# An antibody Fv against a YlxR domain-containing protein

The starting design is an antibody Fv that lies along a helix of its target, a YlxR domain-containing protein from Bacilli, and reaches across to a neighboring loop.

Starting design: VH: QVQLVQSGSELKKPGASVRISCKASGYPFIFYAINWVRQAPGQGLEWMGWIDTGTGEPTYAQAFTGRFVFSLDTSVNTAYLQINSLEAGDTAVYYCARSFMNFPLMLYYWGQGTLVTVSS VL: QSALTQPPSASGSPGQSVTISCTGTSSDIGAYNFVSWYQQHPGSAPKLIIYEVSKRKSGVPDRFSGSKSGNTASLTVSGLQAEDEADYYCSSITTSAKLVFGGGTKLTVL

Target: MKKRKIPMRKSVVSGEMKPKKELVRITRSKEGEVALDPTGKLPGRGAYVDLDPAEVQKAWDKKILDRVLETKLSDEFYQELLDYVTHQKARKELFGDGK

In silico complex, binder last:
């Protein structure tokens, strides 16, 4: 059941507006440090990506986050992001959408 | 660069306690779980369980629900493994390893290991 | 839940291929595609090399490959090199969301 308190954000990969819980935030701090931000509460400039391994692979292949965050992201970071969304998919398969 | 640096080796007598530390750096500590893995000399890997670094809630594998205690100090990005009432069978290398929250799908960052030797 | 079964040892000559099996149950390897493989050289921590059955961790050579059929996962090391001599552990997630390791396989390069 959708309610007015479900915040929506735009994916920088798919371009679709989705509930925040279906996305993951990546932040760039004022010092230029890029981090995975699962809660959305880290300070800094943010971008949202689908919790979908295929969309993350597309972002990696095309370096979408480098453009959006205006900084170079390492292959190690893109791998960690891919691992995170793969983990979230596994969590849904084990626990369903409730967690 | 993600690092997990563990405390040094320990030599203990049966009945004592030991506390191993695992200090994390290079990432937001409270968004990732810390797992503990035991390896007895010449033996394989045993998953001991993990701790949710955001809540401090530990989860133990069944074999490790007694004398083993996971804890945290988030002010210094450190996880701890305490082993109480040490037995000779606790002699092992103990590793910390980072995983994502909720379950230990894969362990791709590991500490260097801490050897605990229990002898009389 | 249940230990994963690996052969205790495997061997091959340089340039050959070796396959290490990892047999579980329908409640772990058979339930999901969350099989990982770890390489451990003496005196070192384990290192993740394969995840999600067949995906290589960044920096792992193409000669390492993984697969799965039913309740059995396999790691194949082709073009064997001296540095491949190590212990190899499989792991899986159980339907109760716990990690289980295989017993380990000592790979010797002859």

Heavy-chain CDR-H3 and the light chain cover the target helix from Q79 to F95, while CDR-H1 meets the target loop at P38, T39 and L42. Numbering is sequential along each chain. All structures and changes in binding described here are computed, and none has been checked by experiment. Each variant is compared with the template, the best design up to that point.

## CDR-H3 and the target helix

Heavy-chain F100Y adds a hydroxyl to a ring that rests against target D83, Y84 and H87. Predicted affinity falls. The variant cannot be placed reliably on the target, so it is only an inference that the site lacks room or a partner for the hydroxyl.

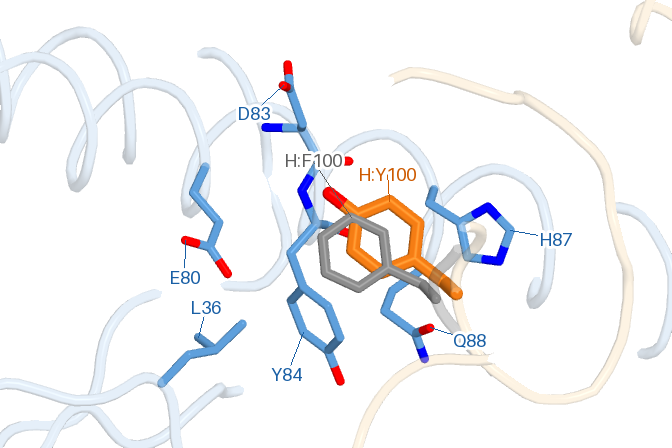
Heavy-chain F100Y among target L36, E80, D83, Y84, H87 and Q88, with the old side chain gray, the new one orange and target residues blue. Only one of the repeated predictions is pictured each time, with dashes for its possible hydrogen bonds; the text counts only contacts that most of the models share.

Heavy-chain M101L alters a residue whose backbone hydrogen-bonds to target H87. Predicted affinity rises sharply, and the variant becomes the template. The backbone bond persists, and contacts appear elsewhere: heavy-chain N102 hydrogen-bonds to target R91, light-chain Y32 meets target E93, and light-chain K57 forms a salt bridge with target D83. The less flexible leucine may act indirectly, by settling the loop.

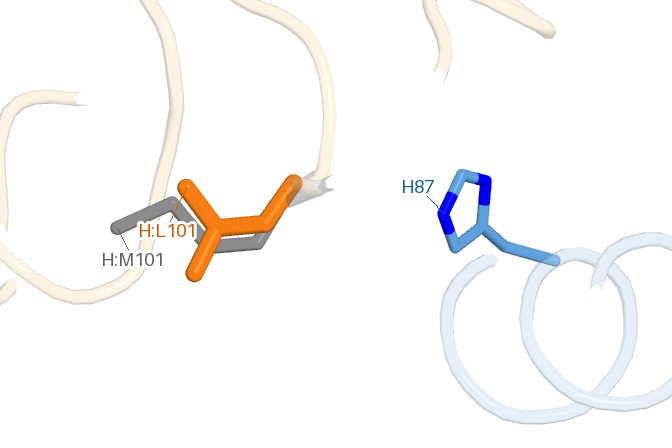
Heavy-chain M101L beside target H87.

Heavy-chain F103H puts a smaller, polar ring where phenylalanine contacts target H87, A90, R91, L94 and F95. The mutation is predicted to be severely damaging. No dependable model of the complex emerges, but this largely nonpolar patch probably suits a phenyl ring better than an imidazole.

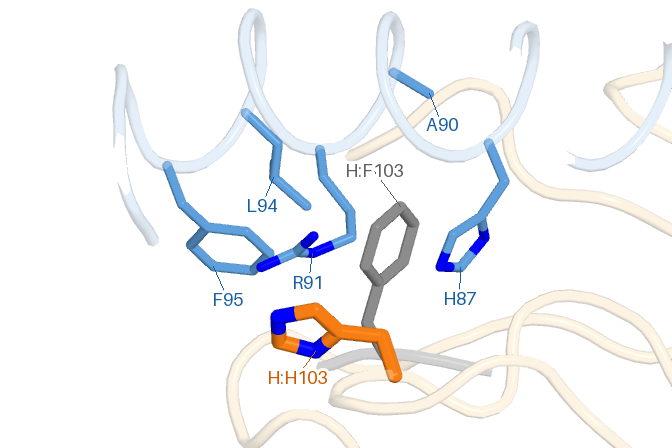
Heavy-chain F103H with target H87, A90, R91, L94 and F95.

Heavy-chain R98N replaces the arginine that forms a salt bridge with target E80. Predicted affinity decreases steeply. The new geometry is uncertain, although a short, neutral amide cannot reproduce the charge pair, which is the likely cost.

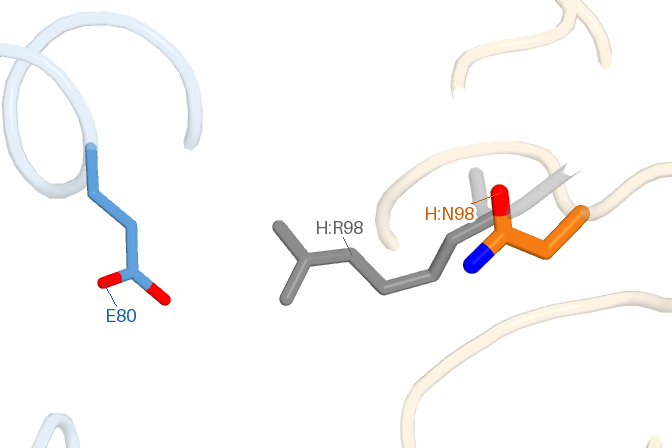
Heavy-chain R98N near target E80.

## The surrounding CDRs

One variant combines heavy-chain G54D + L101V with light-chain K57E. In the template, G54 has no stable contact, the L101 backbone bonds to target H87, and K57 pairs with target D83. The combination is computed to be strongly unfavorable, and its binding mode is unresolved. Repulsion between light-chain E57 and target D83 is plausible, but the effects of the three mutations cannot be separated.

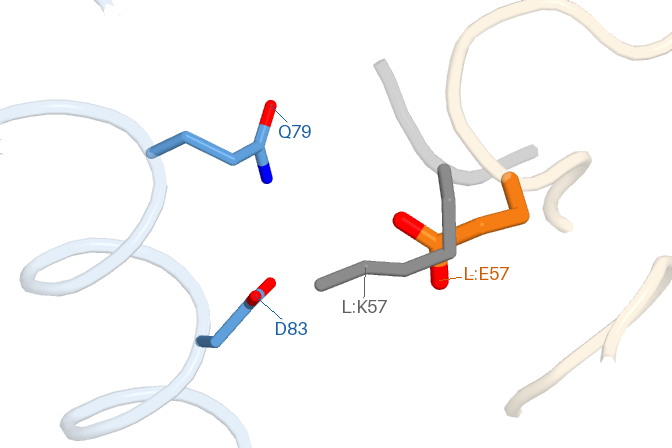
Light-chain K57E with target Q79 and D83.

Light-chain Y32W enlarges a ring that lies against target E93 and L94. A large fall in predicted affinity follows. Without a trustworthy structure, contacts cannot explain it, though the indole may be too bulky here.

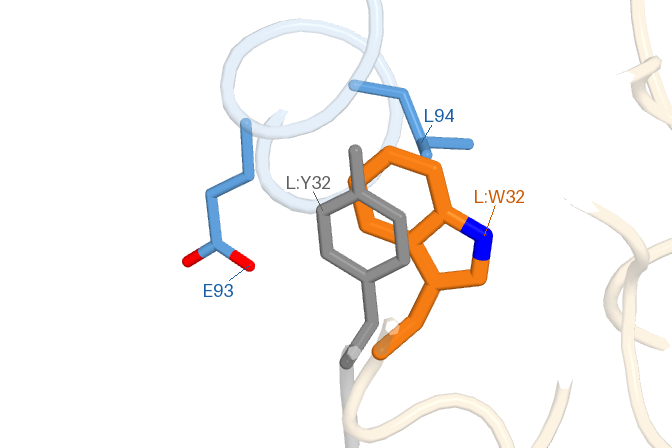
Light-chain Y32W beside target E93 and L94.

Heavy-chain F31N substitutes a small amide for the ring covering target P38, T39 and L42. Predicted affinity increases, and the mutation is carried forward. N31 hydrogen-bonds to the target backbone at L36 and T39 and to the side chains of D37 and T39, while fitting against D37 and P38. The loop's polar groups appear to reward a hydrogen-bonding partner.

The Fv also shifts, bringing heavy-chain P28 onto target L42 and heavy-chain I30 onto target K41. In CDR-H3, N102 now bonds to target R91 through its backbone, L101 loses its bond to target H87, and F103 leaves target A90.

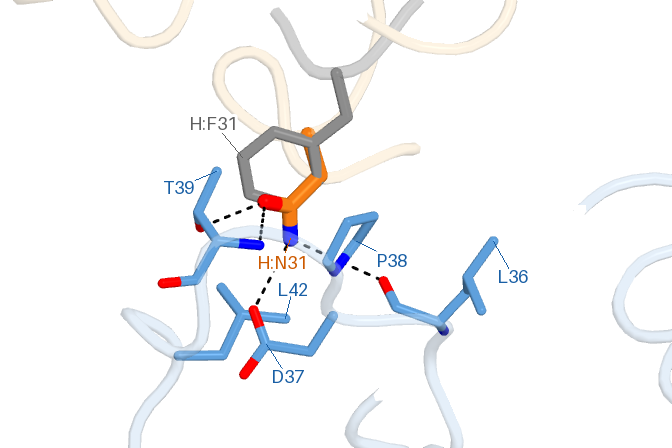
Heavy-chain F31N with target L36, D37, P38, T39 and L42.

Light-chain S54T adds a methyl group to a residue with no lasting target contact. Predicted affinity is essentially unchanged, and the template keeps serine. Threonine also fails to engage the target, which probably explains the indifference.

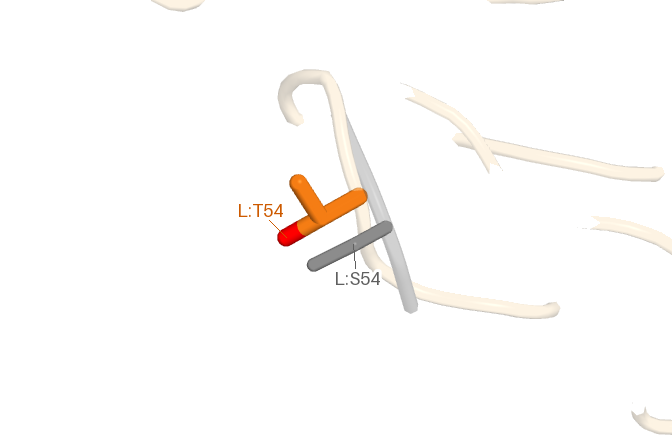
Light-chain S54T, with no target residue near enough to draw.

Heavy-chain G54D, now made alone, changes a glycine that only grazes target K41. It is predicted to be advantageous and joins the template. The aspartate rests against target T39 and forms a salt bridge with K41, the likely source of the gain. This suggests that the earlier triple variant suffered from its other mutations, although the template has changed since then.

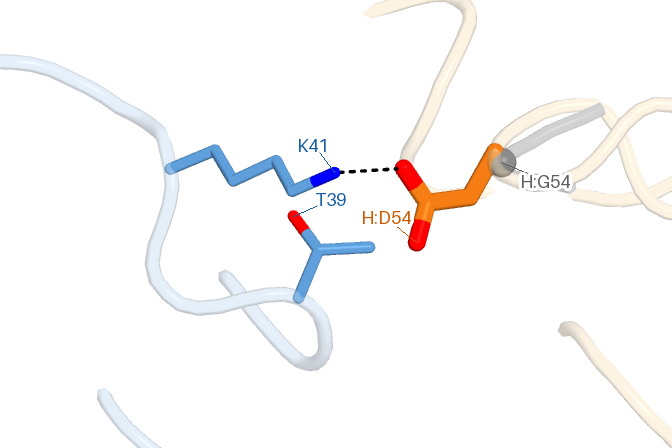
Heavy-chain G54D beside target T39 and K41.

Heavy-chain D54V exchanges that aspartate, with its contacts to target T39 and K41, for a branched hydrocarbon. Predicted affinity falls markedly. Valine scarcely reaches either residue, heavy-chain N31 loses its bond to the target T39 backbone, and heavy-chain F100 parts from target L36. Charge, more than bulk, seems to be what matters here.

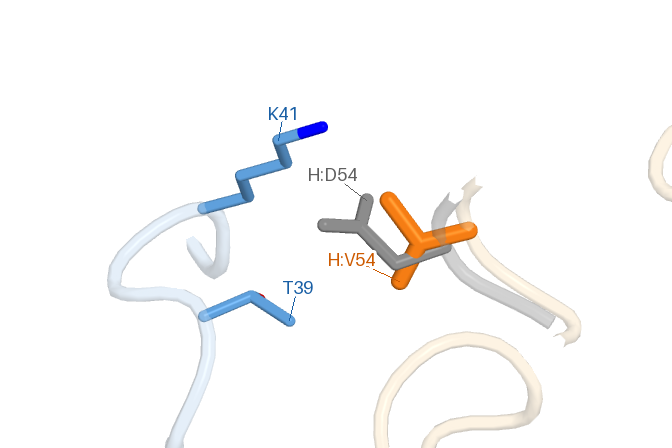
Heavy-chain D54V beside target T39 and K41.

## The helical face and its edges

Heavy-chain F100L removes a ring that by now touches target L36, E80, D83, Y84 and H87. The change is computed to be highly unfavorable. Leucine retains only D83, Y84 and H87, and the salt bridge from heavy-chain R98 to target E80 disappears. Since tyrosine also fares worse, the site seems closely matched to the size and shape of phenylalanine.

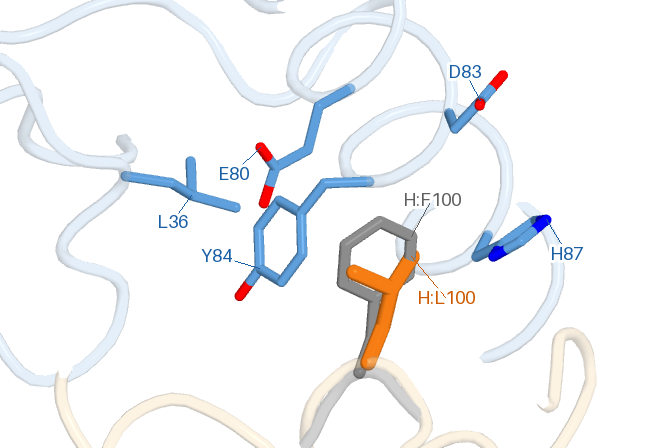
Heavy-chain F100L among target L36, E80, D83, Y84 and H87.

Light-chain A97F places a ring where a methyl group meets target F95. It is predicted to be tolerated, without clear gain, and is not retained. The ring reaches target R91 and L94 as well as F95, so the wider contact does not account for the neutral result.

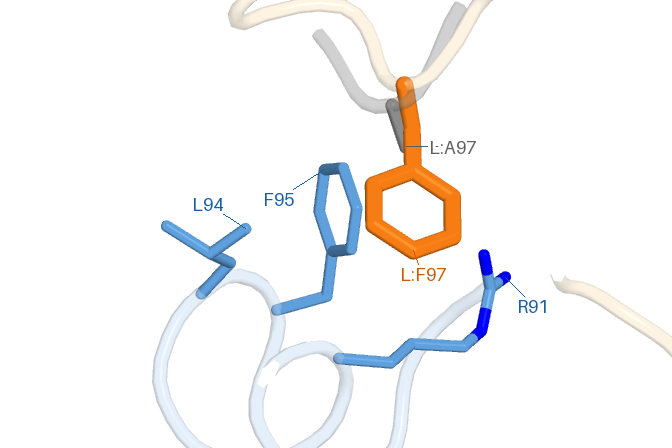
Light-chain A97F with target R91, L94 and F95.

Heavy-chain Y32F strips the hydroxyl from a tyrosine that hydrogen-bonds to target E80. Predicted affinity decreases. The remaining ring lies against target L36, which apparently does not make up for the lost bond.

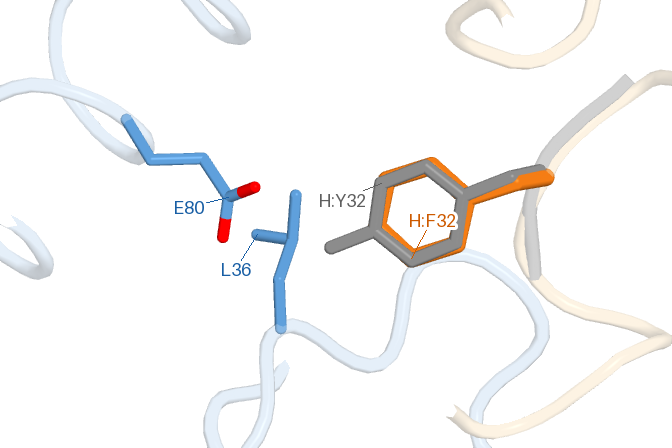
Heavy-chain Y32F with target L36 and E80.

Light-chain Y32S shrinks the side chain resting on target L94. Predicted affinity stays about level, and tyrosine remains in the template. Serine still touches L94, though heavy-chain N102 loses its packing with target R91, as does light-chain F34 with target T86. Taken with the tryptophan variant, this suggests that the position accepts less bulk more readily than more.

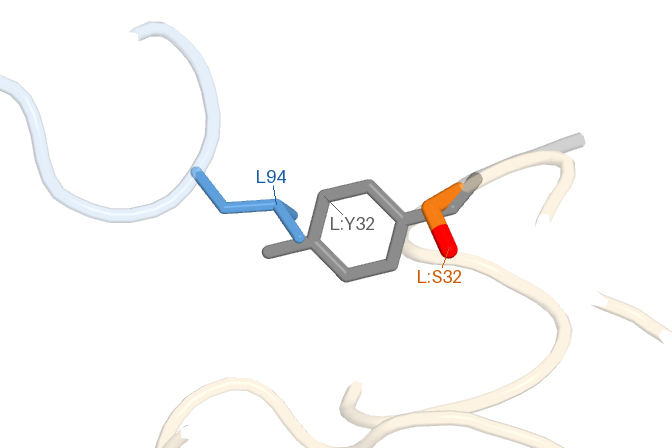
Light-chain Y32S beside target L94.

Heavy-chain S99G + N102G + M106E remodels CDR-H3, where S99 makes no consistent contact, N102 lies against target R91 and bonds to it through the backbone, and M106 touches target H87. Predicted affinity rises, and all three mutations are kept. G99 and E106 have no persistent partners, G102 only brushes target H87, R91 and K99, and heavy-chain Y32 gains contact with target L36. These contacts leave the improvement largely unexplained. The glycines may relax the loop, but no single mutation can be credited.

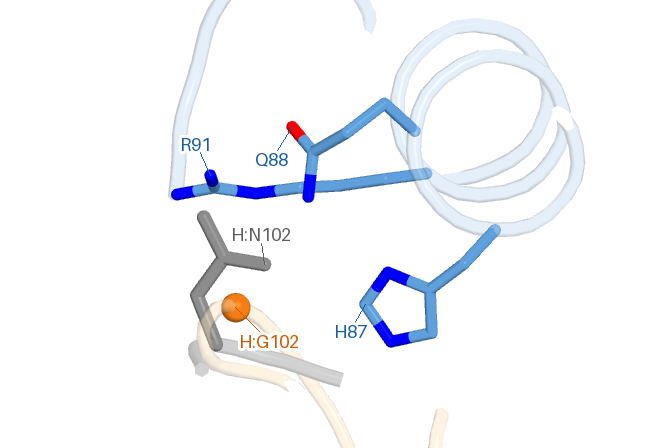
Heavy-chain N102G with target H87, Q88 and R91.

## The interface as a whole

The best design carries heavy-chain F31N + G54D + S99G + M101L + N102G + M106E and an unchanged light chain. Its predicted affinity is far above that of the starting design, and its interface is modelled with confidence.

Final design: VH: QVQLVQSGSELKKPGASVRISCKASGYPFINYAINWVRQAPGQGLEWMGWIDTDTGEPTYAQAFTGRFVFSLDTSVNTAYLQINSLEAGDTAVYYCARGFLGFPLELYYWGQGTLVTVSS VL: QSALTQPPSASGSPGQSVTISCTGTSSDIGAYNFVSWYQQHPGSAPKLIIYEVSKRKSGVPDRFSGSKSGNTASLTVSGLQAEDEADYYCSSITTSAKLVFGGGTKLTVL

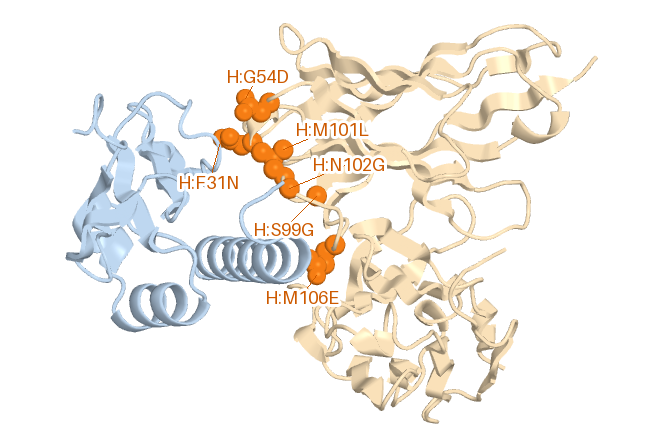
The final complex, with the target pale blue, the binder pale orange and side chains that differ from the start as orange spheres.

Along the target helix, the predictions favor phenylalanine at heavy-chain 100 and 103, with heavy-chain R98 and Y32 supplying a salt bridge and a hydrogen bond to target E80. At the target loop they favor small polar partners: heavy-chain N31 for D37 and T39, and heavy-chain D54 for K41. Within CDR-H3, leucine is preferred to methionine at 101, and G99, G102 and E106 are supported only as a set.

The predictions argue against the replacements tried at heavy-chain 32, 98, 100 and 103, valine at heavy-chain 54, tryptophan at light-chain 32 and, less certainly, an acid at light-chain 57 near target D83. Added bulk at light-chain 54 or 97 is expected to bring little.